Substitutions in a minibinder against a bacterial polyketide cyclase family protein

The target is a bacterial protein, or possibly one domain of it, from the polyketide cyclase / dehydrase and lipid transport family. Its site combines a largely hydrophobic helical stretch near the N-terminus with strands where nonpolar side chains lie among lysines.

Target sequence: MKLTRILCLVMLAGLGSIQLNAQKSNANVTLTKLVDTSADNVWNKLRQLDDIDKYSSVIAKVKWTGEKGIGGQRICTSADGQGYFKESIIGFDDQNRTYTYALIEGVPAKGMVNNFKVIDLGYQKSMIVWTSSYEKFMKNPQMNEEQFLGFLNQSAGEMINNVAIAAAK

Starting 80-residue minibinder: MDEKKVEMIVKFLKNNPEEVIKFFEEKGIKLTKEQLKDLIKYLKTKDRKEKEKFLEELEKKENAATFFEALAYLLEELQQ

The predicted pose of the binder on its target:
Amino acid sequence: MKLTRILCLVMLAGLGSIQLNAQKSNANVTLTKLVDTSADNVWNKLRQLDDIDKYSSVIAKVKWTGEKGIGGQRICTSADGQGYFKESIIGFDDQNRTYTYALIEGVPAKGMVNNFKVIDLGYQKSMIVWTSSYEKFMKNPQMNEEQFLGFLNQSAGEMINNVAIAAAK
Amino acid sequence: MDEKKVEMIVKFLKNNPEEVIKFFEEKGIKLTKEQLKDLIKYLKTKDRKEKEKFLEELEKKENAATFFEALAYLLEELQQ
Repeated sequence: MKLTRILCLVMLAGLGSIQLNAQKSNANVTLTKLVDTSADNVWNKLRQLDDIDKYSSVIAKVKWTGEKGIGGQRICTSADGQGYFKESIIGFDDQNRTYTYALIEGVPAKGMVNNFKVIDLGYQKSMIVWTSSYEKFMKNPQMNEEQFLGFLNQSAGEMINNVAIAAAK
Repeated sequence: MDEKKVEMIVKFLKNNPEEVIKFFEEKGIKLTKEQLKDLIKYLKTKDRKEKEKFLEELEKKENAATFFEALAYLLEELQQ
């Protein structure tokens, strides 16, 4: 058998049981950060779940309820004293270095679901991908949708940059 | 990384661009023809420092997450 001309190696690799969970190209926000360390180093920071205030200037503290993992919730008190974010972990996968969380309260959007994923690039290189998708922006007196998207970009951008710095130490 | 395995994958990507794009699309990864050319270039680059510089360029491109998901898939298959 001549496997030197494997025209469907990519197609047969689907049998490799991979975990390419579709990162939705239609997310409302997608942020990426190349990191000069291994995917495991980055994931070890992200998988802690309850310490995200270390990486964000908009979160004063995190209170965790429930089990650490799927079904657990984190209540993030805002640093400006104006409110909080309540988030529920709805997906967690150590093998594929990804977790998904839903915004239950505290944002002007219905059905908001966010994801962290760490991509292993080899050679002590990795990439953080953060996505946010929501069904509908909810009109409110604090901000319009453009301002909300700007806030997501700025706050999540800060968080992934700080995670990257902490993981690369 | 097995150099022969890399050469086979590169040849497959070059000779079957529409099939490769369809394969990734079925997995939710909407890879463009330009991104496919970038995948091929990355895999063909042998010098580690050139690869690292290329990763930095690719991170700045539009829809970088899509590209890196496809790349990660191929790198994982190359490790088997």

All structures here are computed, and every effect on binding is a prediction rather than a measurement. Each variant carries substitutions in the binder and is compared with the baseline, the best design up to that point.

1. Q: Does the A65G variant still hold onto the target as well as before? A: No, it is predicted to hold on far less well. Ala65, in binder helix 5, rests against target Val129, and with glycine no reliable binding arrangement emerges. Losing the methyl group probably removes a snug contact and loosens the helix. The baseline stays.

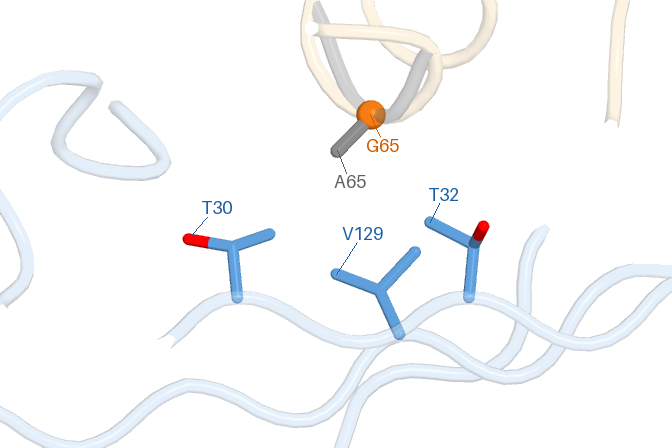
A65G laid onto the earlier pose, with the old side chain gray, the new residue orange, and target Thr30, Thr32 and Val129 blue. The close-ups each come from a single predicted structure, whose polar contacts are dashed; the text goes by what most predictions agree on, which may be fewer bonds.

2. Q: Compare the E52D variant with the baseline: which binds more tightly? A: The variant, by prediction. In binder helix 4, Glu52 only lies against target Lys125, whereas Asp52 also forms a salt bridge with it as the pose shifts. The shorter side chain seems to place its charge better. E52D is carried forward.

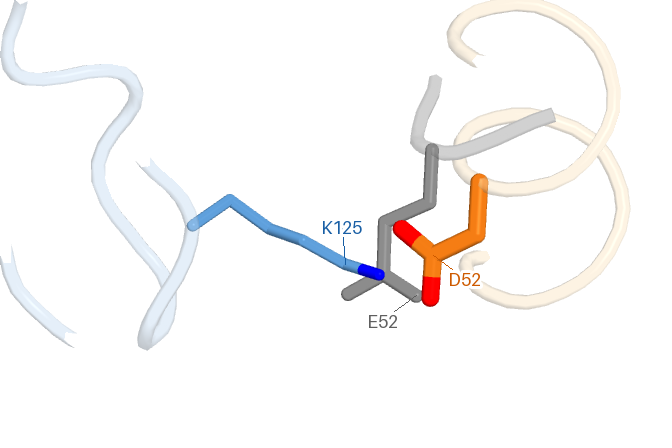
E52D beside target Lys125.

3. Q: Do M8E and R48K together make this a weaker binder? A: Yes, predicted binding is weaker. Position 8, in binder helix 1, touches target Leu3 either way, but Lys48 in helix 4 loses the contact arginine makes with target Tyr123. The pose shifts, bringing binder Leu55 against target Lys125. The lost tyrosine contact may matter, but the two substitutions cannot be judged separately. Neither is kept.

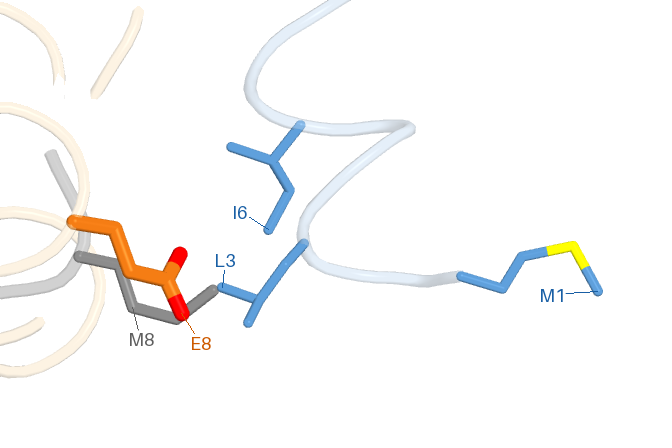
M8E with target Met1, Leu3 and Ile6.

4. Q: Rank I29L against the baseline: which binds more strongly? A: The variant is modelled as stronger. Ile29, in a binder loop, has no consistent partner, while Leu29 reaches target Ala22. The pose shifts, and binder Glu69 gains contact with target Ile119. Leucine branches farther from the backbone, which may help it meet the target's loop. I29L joins the baseline.

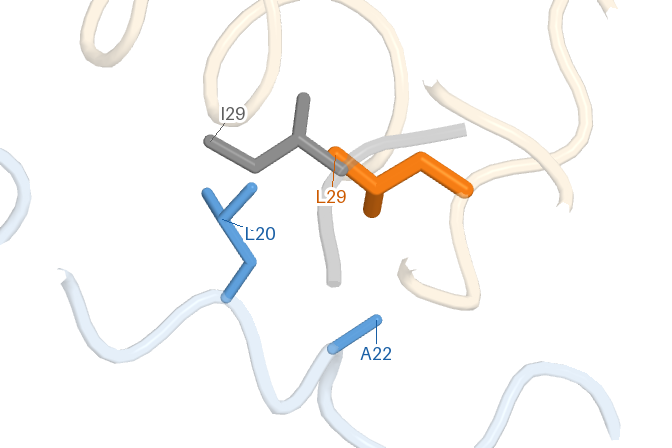
I29L near target Leu20 and Ala22.

5. Q: Does the F68Y variant hold on as well as the baseline? A: No, its computed hold is far weaker. Phe68, in binder helix 5, sits against target Leu121 and Met127, and with tyrosine the binder cannot be placed with confidence. The added hydroxyl probably suits this nonpolar patch poorly. Phe68 stays.

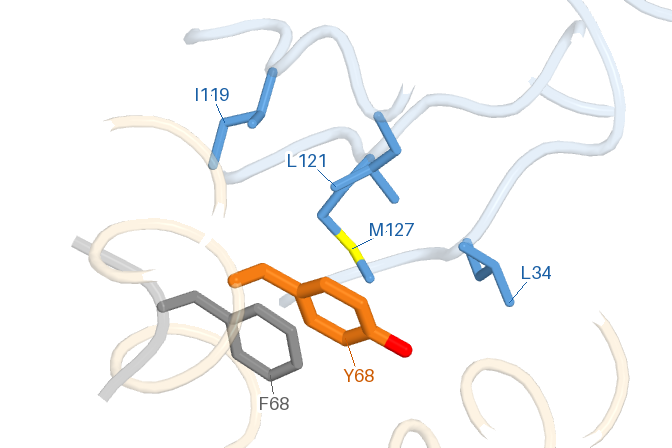
F68Y among target Leu34, Ile119, Leu121 and Met127.

6. Q: Which binds more tightly, the L55H variant or the baseline? A: The baseline, by a wide predicted margin. Leu55, in binder helix 4, only grazes target Leu34 and Lys125, yet histidine leaves no dependable pose. A polar ring may fit badly at this edge of the hydrophobic patch. Leu55 is retained.

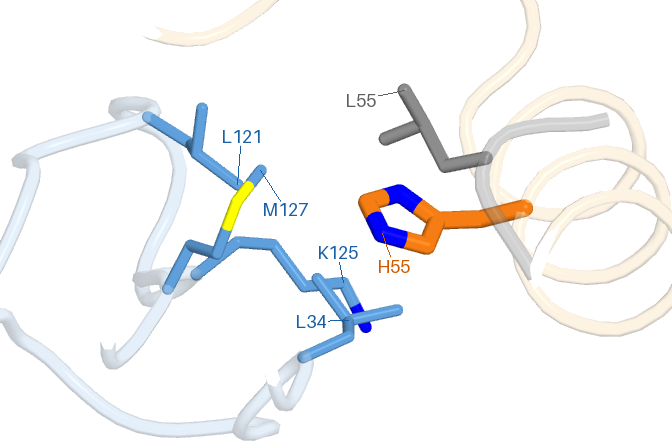
L55H with target Leu34, Leu121, Lys125 and Met127.

7. Q: Does E76F weaken the binder? A: Yes, predicted binding is much weaker. Glu76, in binder helix 5, makes no lasting target contact. Phe76 meets target Thr30, Thr32, Met127 and Val129, but with the binder in a different pose. The ring may favor a poorer arrangement overall, so new contacts need not mean improvement. The baseline stands.

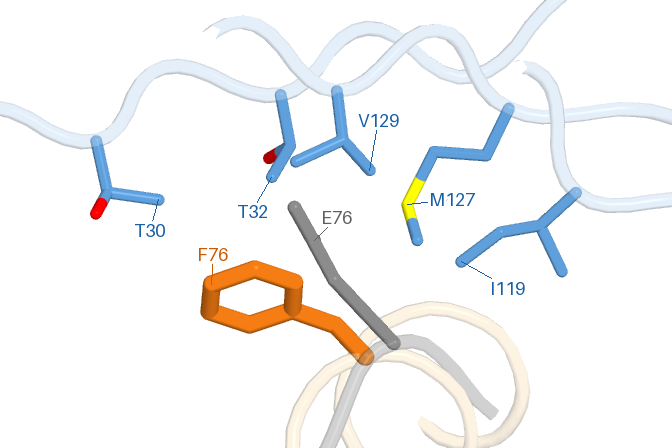
E76F with target Thr30, Thr32, Met127 and Val129, the old binder laid onto the new pose.

8. Q: How does R48P rank against the baseline? A: The baseline is expected to bind more strongly. Arg48, in binder helix 4, leans on target Tyr123. Proline loses that contact and the pose shifts. Arginine's flat guanidinium group may suit the aromatic ring, since lysine also loses the contact, and proline may disturb the helix too. Arg48 stays.

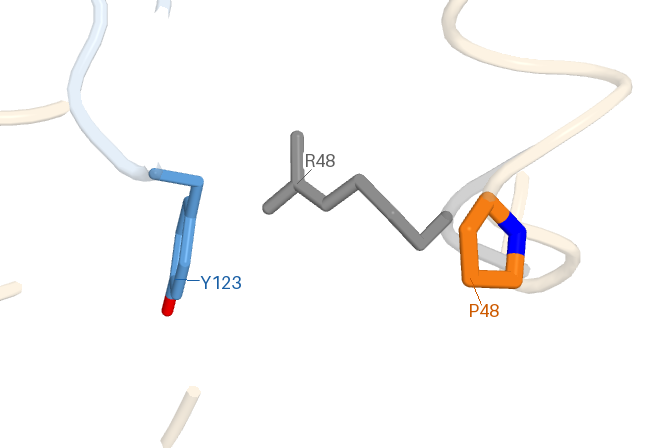
R48P beside target Tyr123.

9. Q: Does the L55Y variant keep the baseline's hold on the target? A: No, it is predicted to hold far less well. Tyr55 presses on target Leu121 and Lys125, where leucine only brushes the site. Binder Phe12 gains contact with target Thr4, and binder Tyr73 hydrogen-bonds to the backbone of target Met11, but binder Asp52 no longer lies against target Lys125. Together with L55H, this suggests that rings crowd this spot. L55Y is dropped.

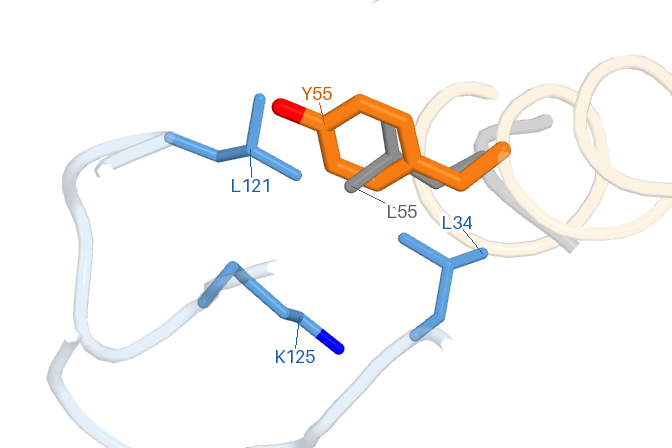
L55Y with target Leu34, Leu121 and Lys125.

10. Q: Compare E77I with the baseline: which binds more tightly? A: The variant is computed to bind more tightly. Both side chains, in binder helix 5, touch target Met11, and binder Glu76 now reaches target Ile18. Isoleucine is plausibly a better neighbor than a carboxylate for the target's hydrophobic helix. E77I is carried forward.

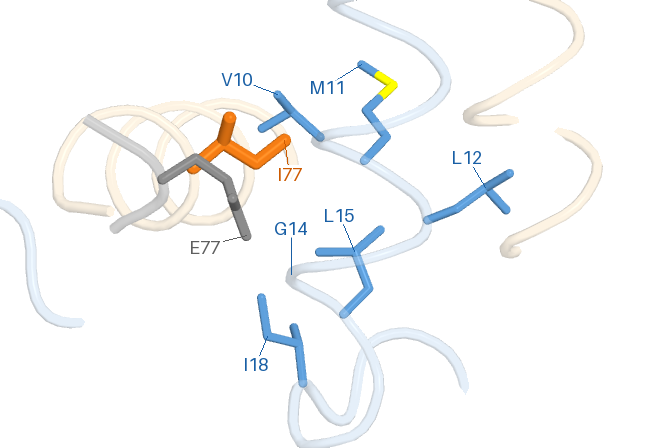
E77I with target Met11, Gly14, Leu15 and Ile18.

11. Q: Does Y73F make the binder weaker? A: No, predicted binding is about the same. Tyr73, in binder helix 5, hydrogen-bonds to the backbone of target Met11 and touches target Leu15, Ile18 and Leu20. Phe73 gives up the bond and settles against target Val10, Gly14 and Ile18, so the hydroxyl appears dispensable. The baseline keeps Tyr73.

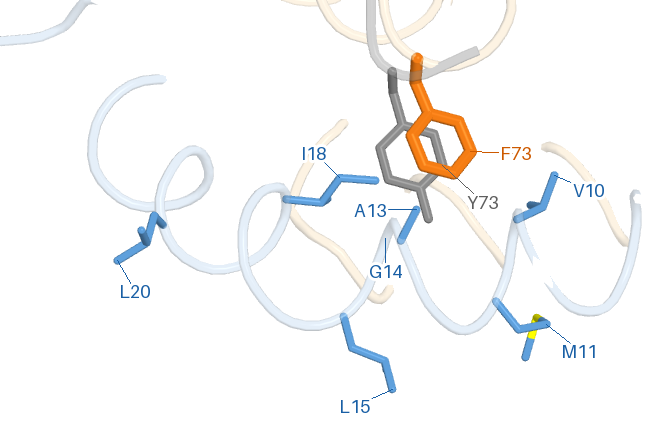
Y73F with target Val10, Met11, Gly14, Leu15, Ile18 and Leu20.

12. Q: Rank Y73L against the baseline: which binds more strongly? A: Neither; they are modelled as roughly equivalent. Leu73 merely skims target Leu15. The pose shifts, parting binder Lys27 from target Leu20 and binder Glu76 from target Ile18. The contacts do not explain why these losses cost so little. Y73L is not adopted.

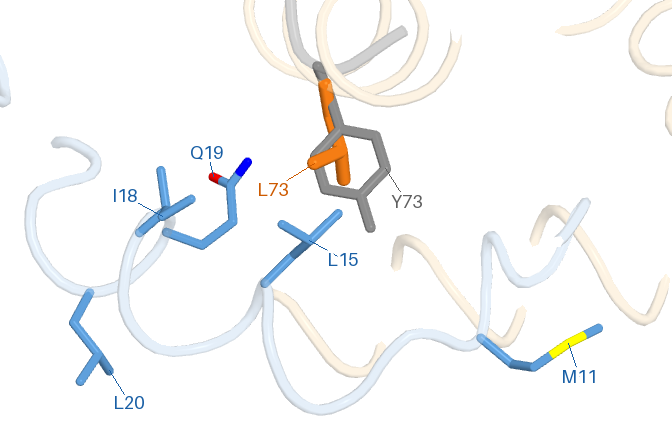
Y73L with target Met11, Leu15, Ile18 and Leu20.

13. Q: Does the E59K variant hold onto the target as well as before? A: No, its predicted hold is far weaker. Glu59, in binder helix 4, lies against target Lys33, Leu34 and Met127 and hydrogen-bonds to that leucine's backbone. Lysine yields no trustworthy pose, probably because it cannot accept the bond and brings positive charge near target Lys33. Glu59 stays.

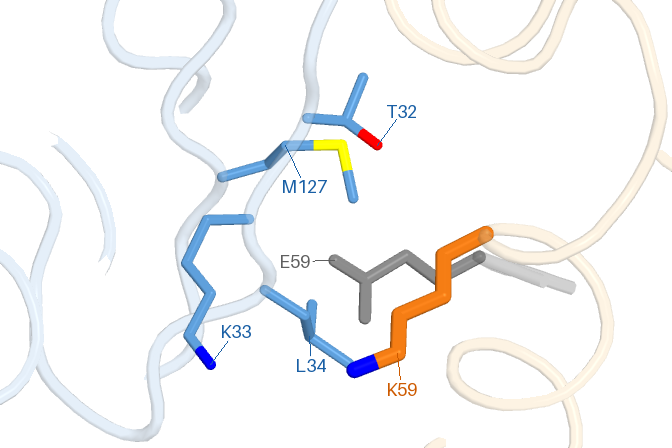
E59K with target Thr32, Lys33, Leu34 and Met127.

14. Q: Which binds more tightly, the baseline or a variant with F12K and E76K? A: The variant, according to the prediction. In binder helix 1, Phe12 hardly reaches target Thr4, while Lys12 rests on target Leu7. In helix 5, Lys76 keeps glutamate's contact with target Ile18. Lysine's long hydrocarbon stem may cover these nonpolar residues while its charge stays in water, though neither substitution can be credited alone. Both are carried forward.

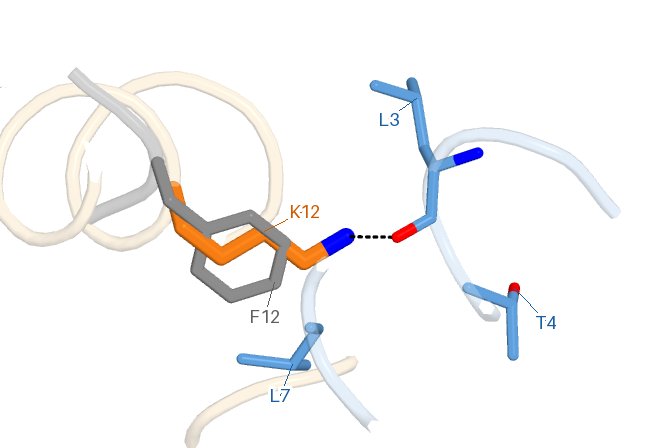
F12K with target Leu3, Thr4 and Leu7.

15. Q: Does F68L make this a weaker binder? A: Yes, far weaker as computed. Binder Phe68 now spans target Leu34, Leu121 and Met127, and leucine retains only the methionine. In the shifted pose, binder Leu55, Glu56 and Ala72 gain contacts on the strands, but binder Lys27, Ala65 and Tyr73 lose target Leu20, Val129 and Leu15, respectively. Leucine seems too small to fill the patch. Phe68 remains.

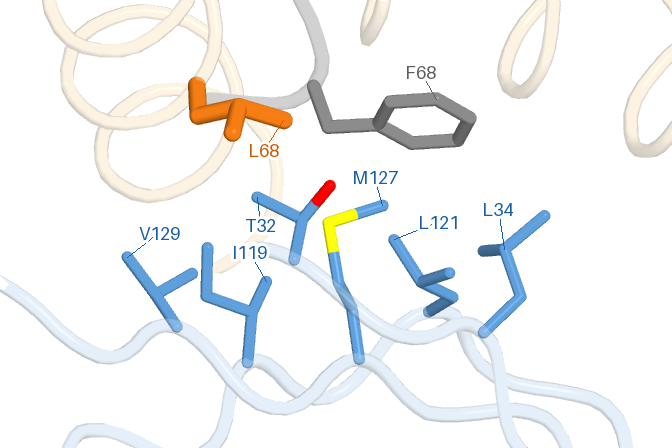
F68L among target Leu34, Ile119, Leu121, Met127 and Val129.

16. Q: How does F68W rank against the baseline? A: The baseline is predicted to bind much more strongly. Trp68 also keeps only target Met127, and the pose shifts. Binder Phe23 and Tyr73 find new partners on the target's helical stretch, but binder Glu59 loses target Met127 and a hydrogen bond to the backbone of target Lys33, while binder Ala65 leaves target Val129. The larger ring probably displaces its neighbors. F68W is set aside.

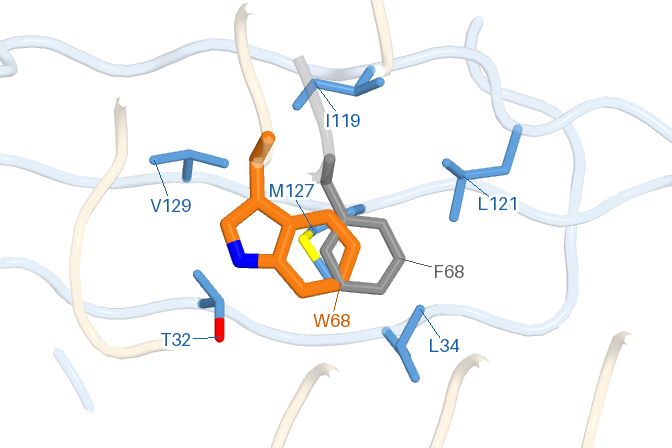
F68W among target Leu34, Ile119, Leu121, Met127 and Val129.

17. Q: With E19Q and E69K, does the binder hold on as well as before? A: No, it is expected to hold far less well. Position 19, in binder helix 2, has no regular target contact either way. Glu69, in helix 5, touches target Ile119 and forms a salt bridge with target Lys117, while Lys69 loses both and the binder takes a different pose. Charge repulsion is a likely cause, although E69K is not tested alone. Neither substitution is kept.

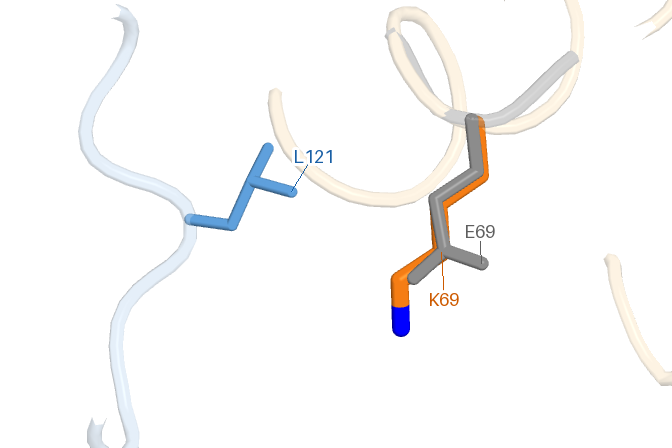
E69K with target Leu121, the old binder laid onto the new pose.

The best design overall carries F12K, I29L, E52D, E76K and E77I. It is predicted to bind far better than the start, and its interface is modelled with confidence.

Final sequence: MDEKKVEMIVKKLKNNPEEVIKFFEEKGLKLTKEQLKDLIKYLKTKDRKEKDKFLEELEKKENAATFFEALAYLLKILQQ

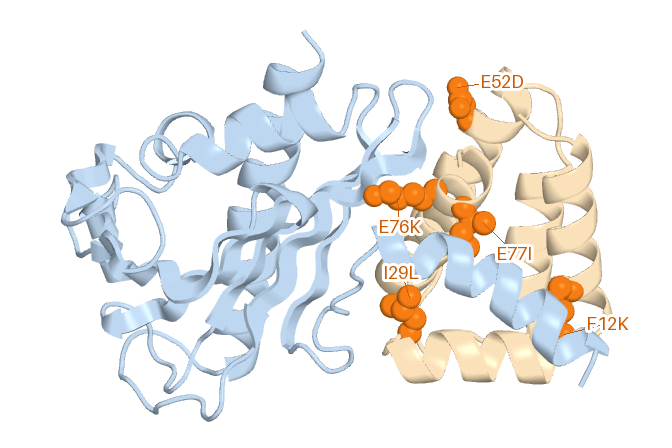
The final complex, with the target pale blue, the binder pale orange, and side chains that differ from the start as orange spheres.

On the target's strands, the predictions favor a close nonpolar fit: binder Phe68 against target Leu34, Leu121 and Met127, binder Ala65 against target Val129, and leucine at binder position 55. Around these they favor acidic binder side chains, with Asp52 pairing with target Lys125, Glu69 pairing with target Lys117, and Glu59 bonding to the backbone of target Lys33 and Leu34. Binder Arg48 is preferred beside target Tyr123.

Along the target's helix and the following loop, they favor binder Leu29 and Ile77, plus Lys12 and Lys76 as a pair, while position 73 accepts tyrosine, phenylalanine or leucine. In the binder they disfavor a smaller, larger or more polar replacement for Phe68, rings at 55, phenylalanine at 76, glycine at 65, proline at 48, and positive charge at 59 and probably 69.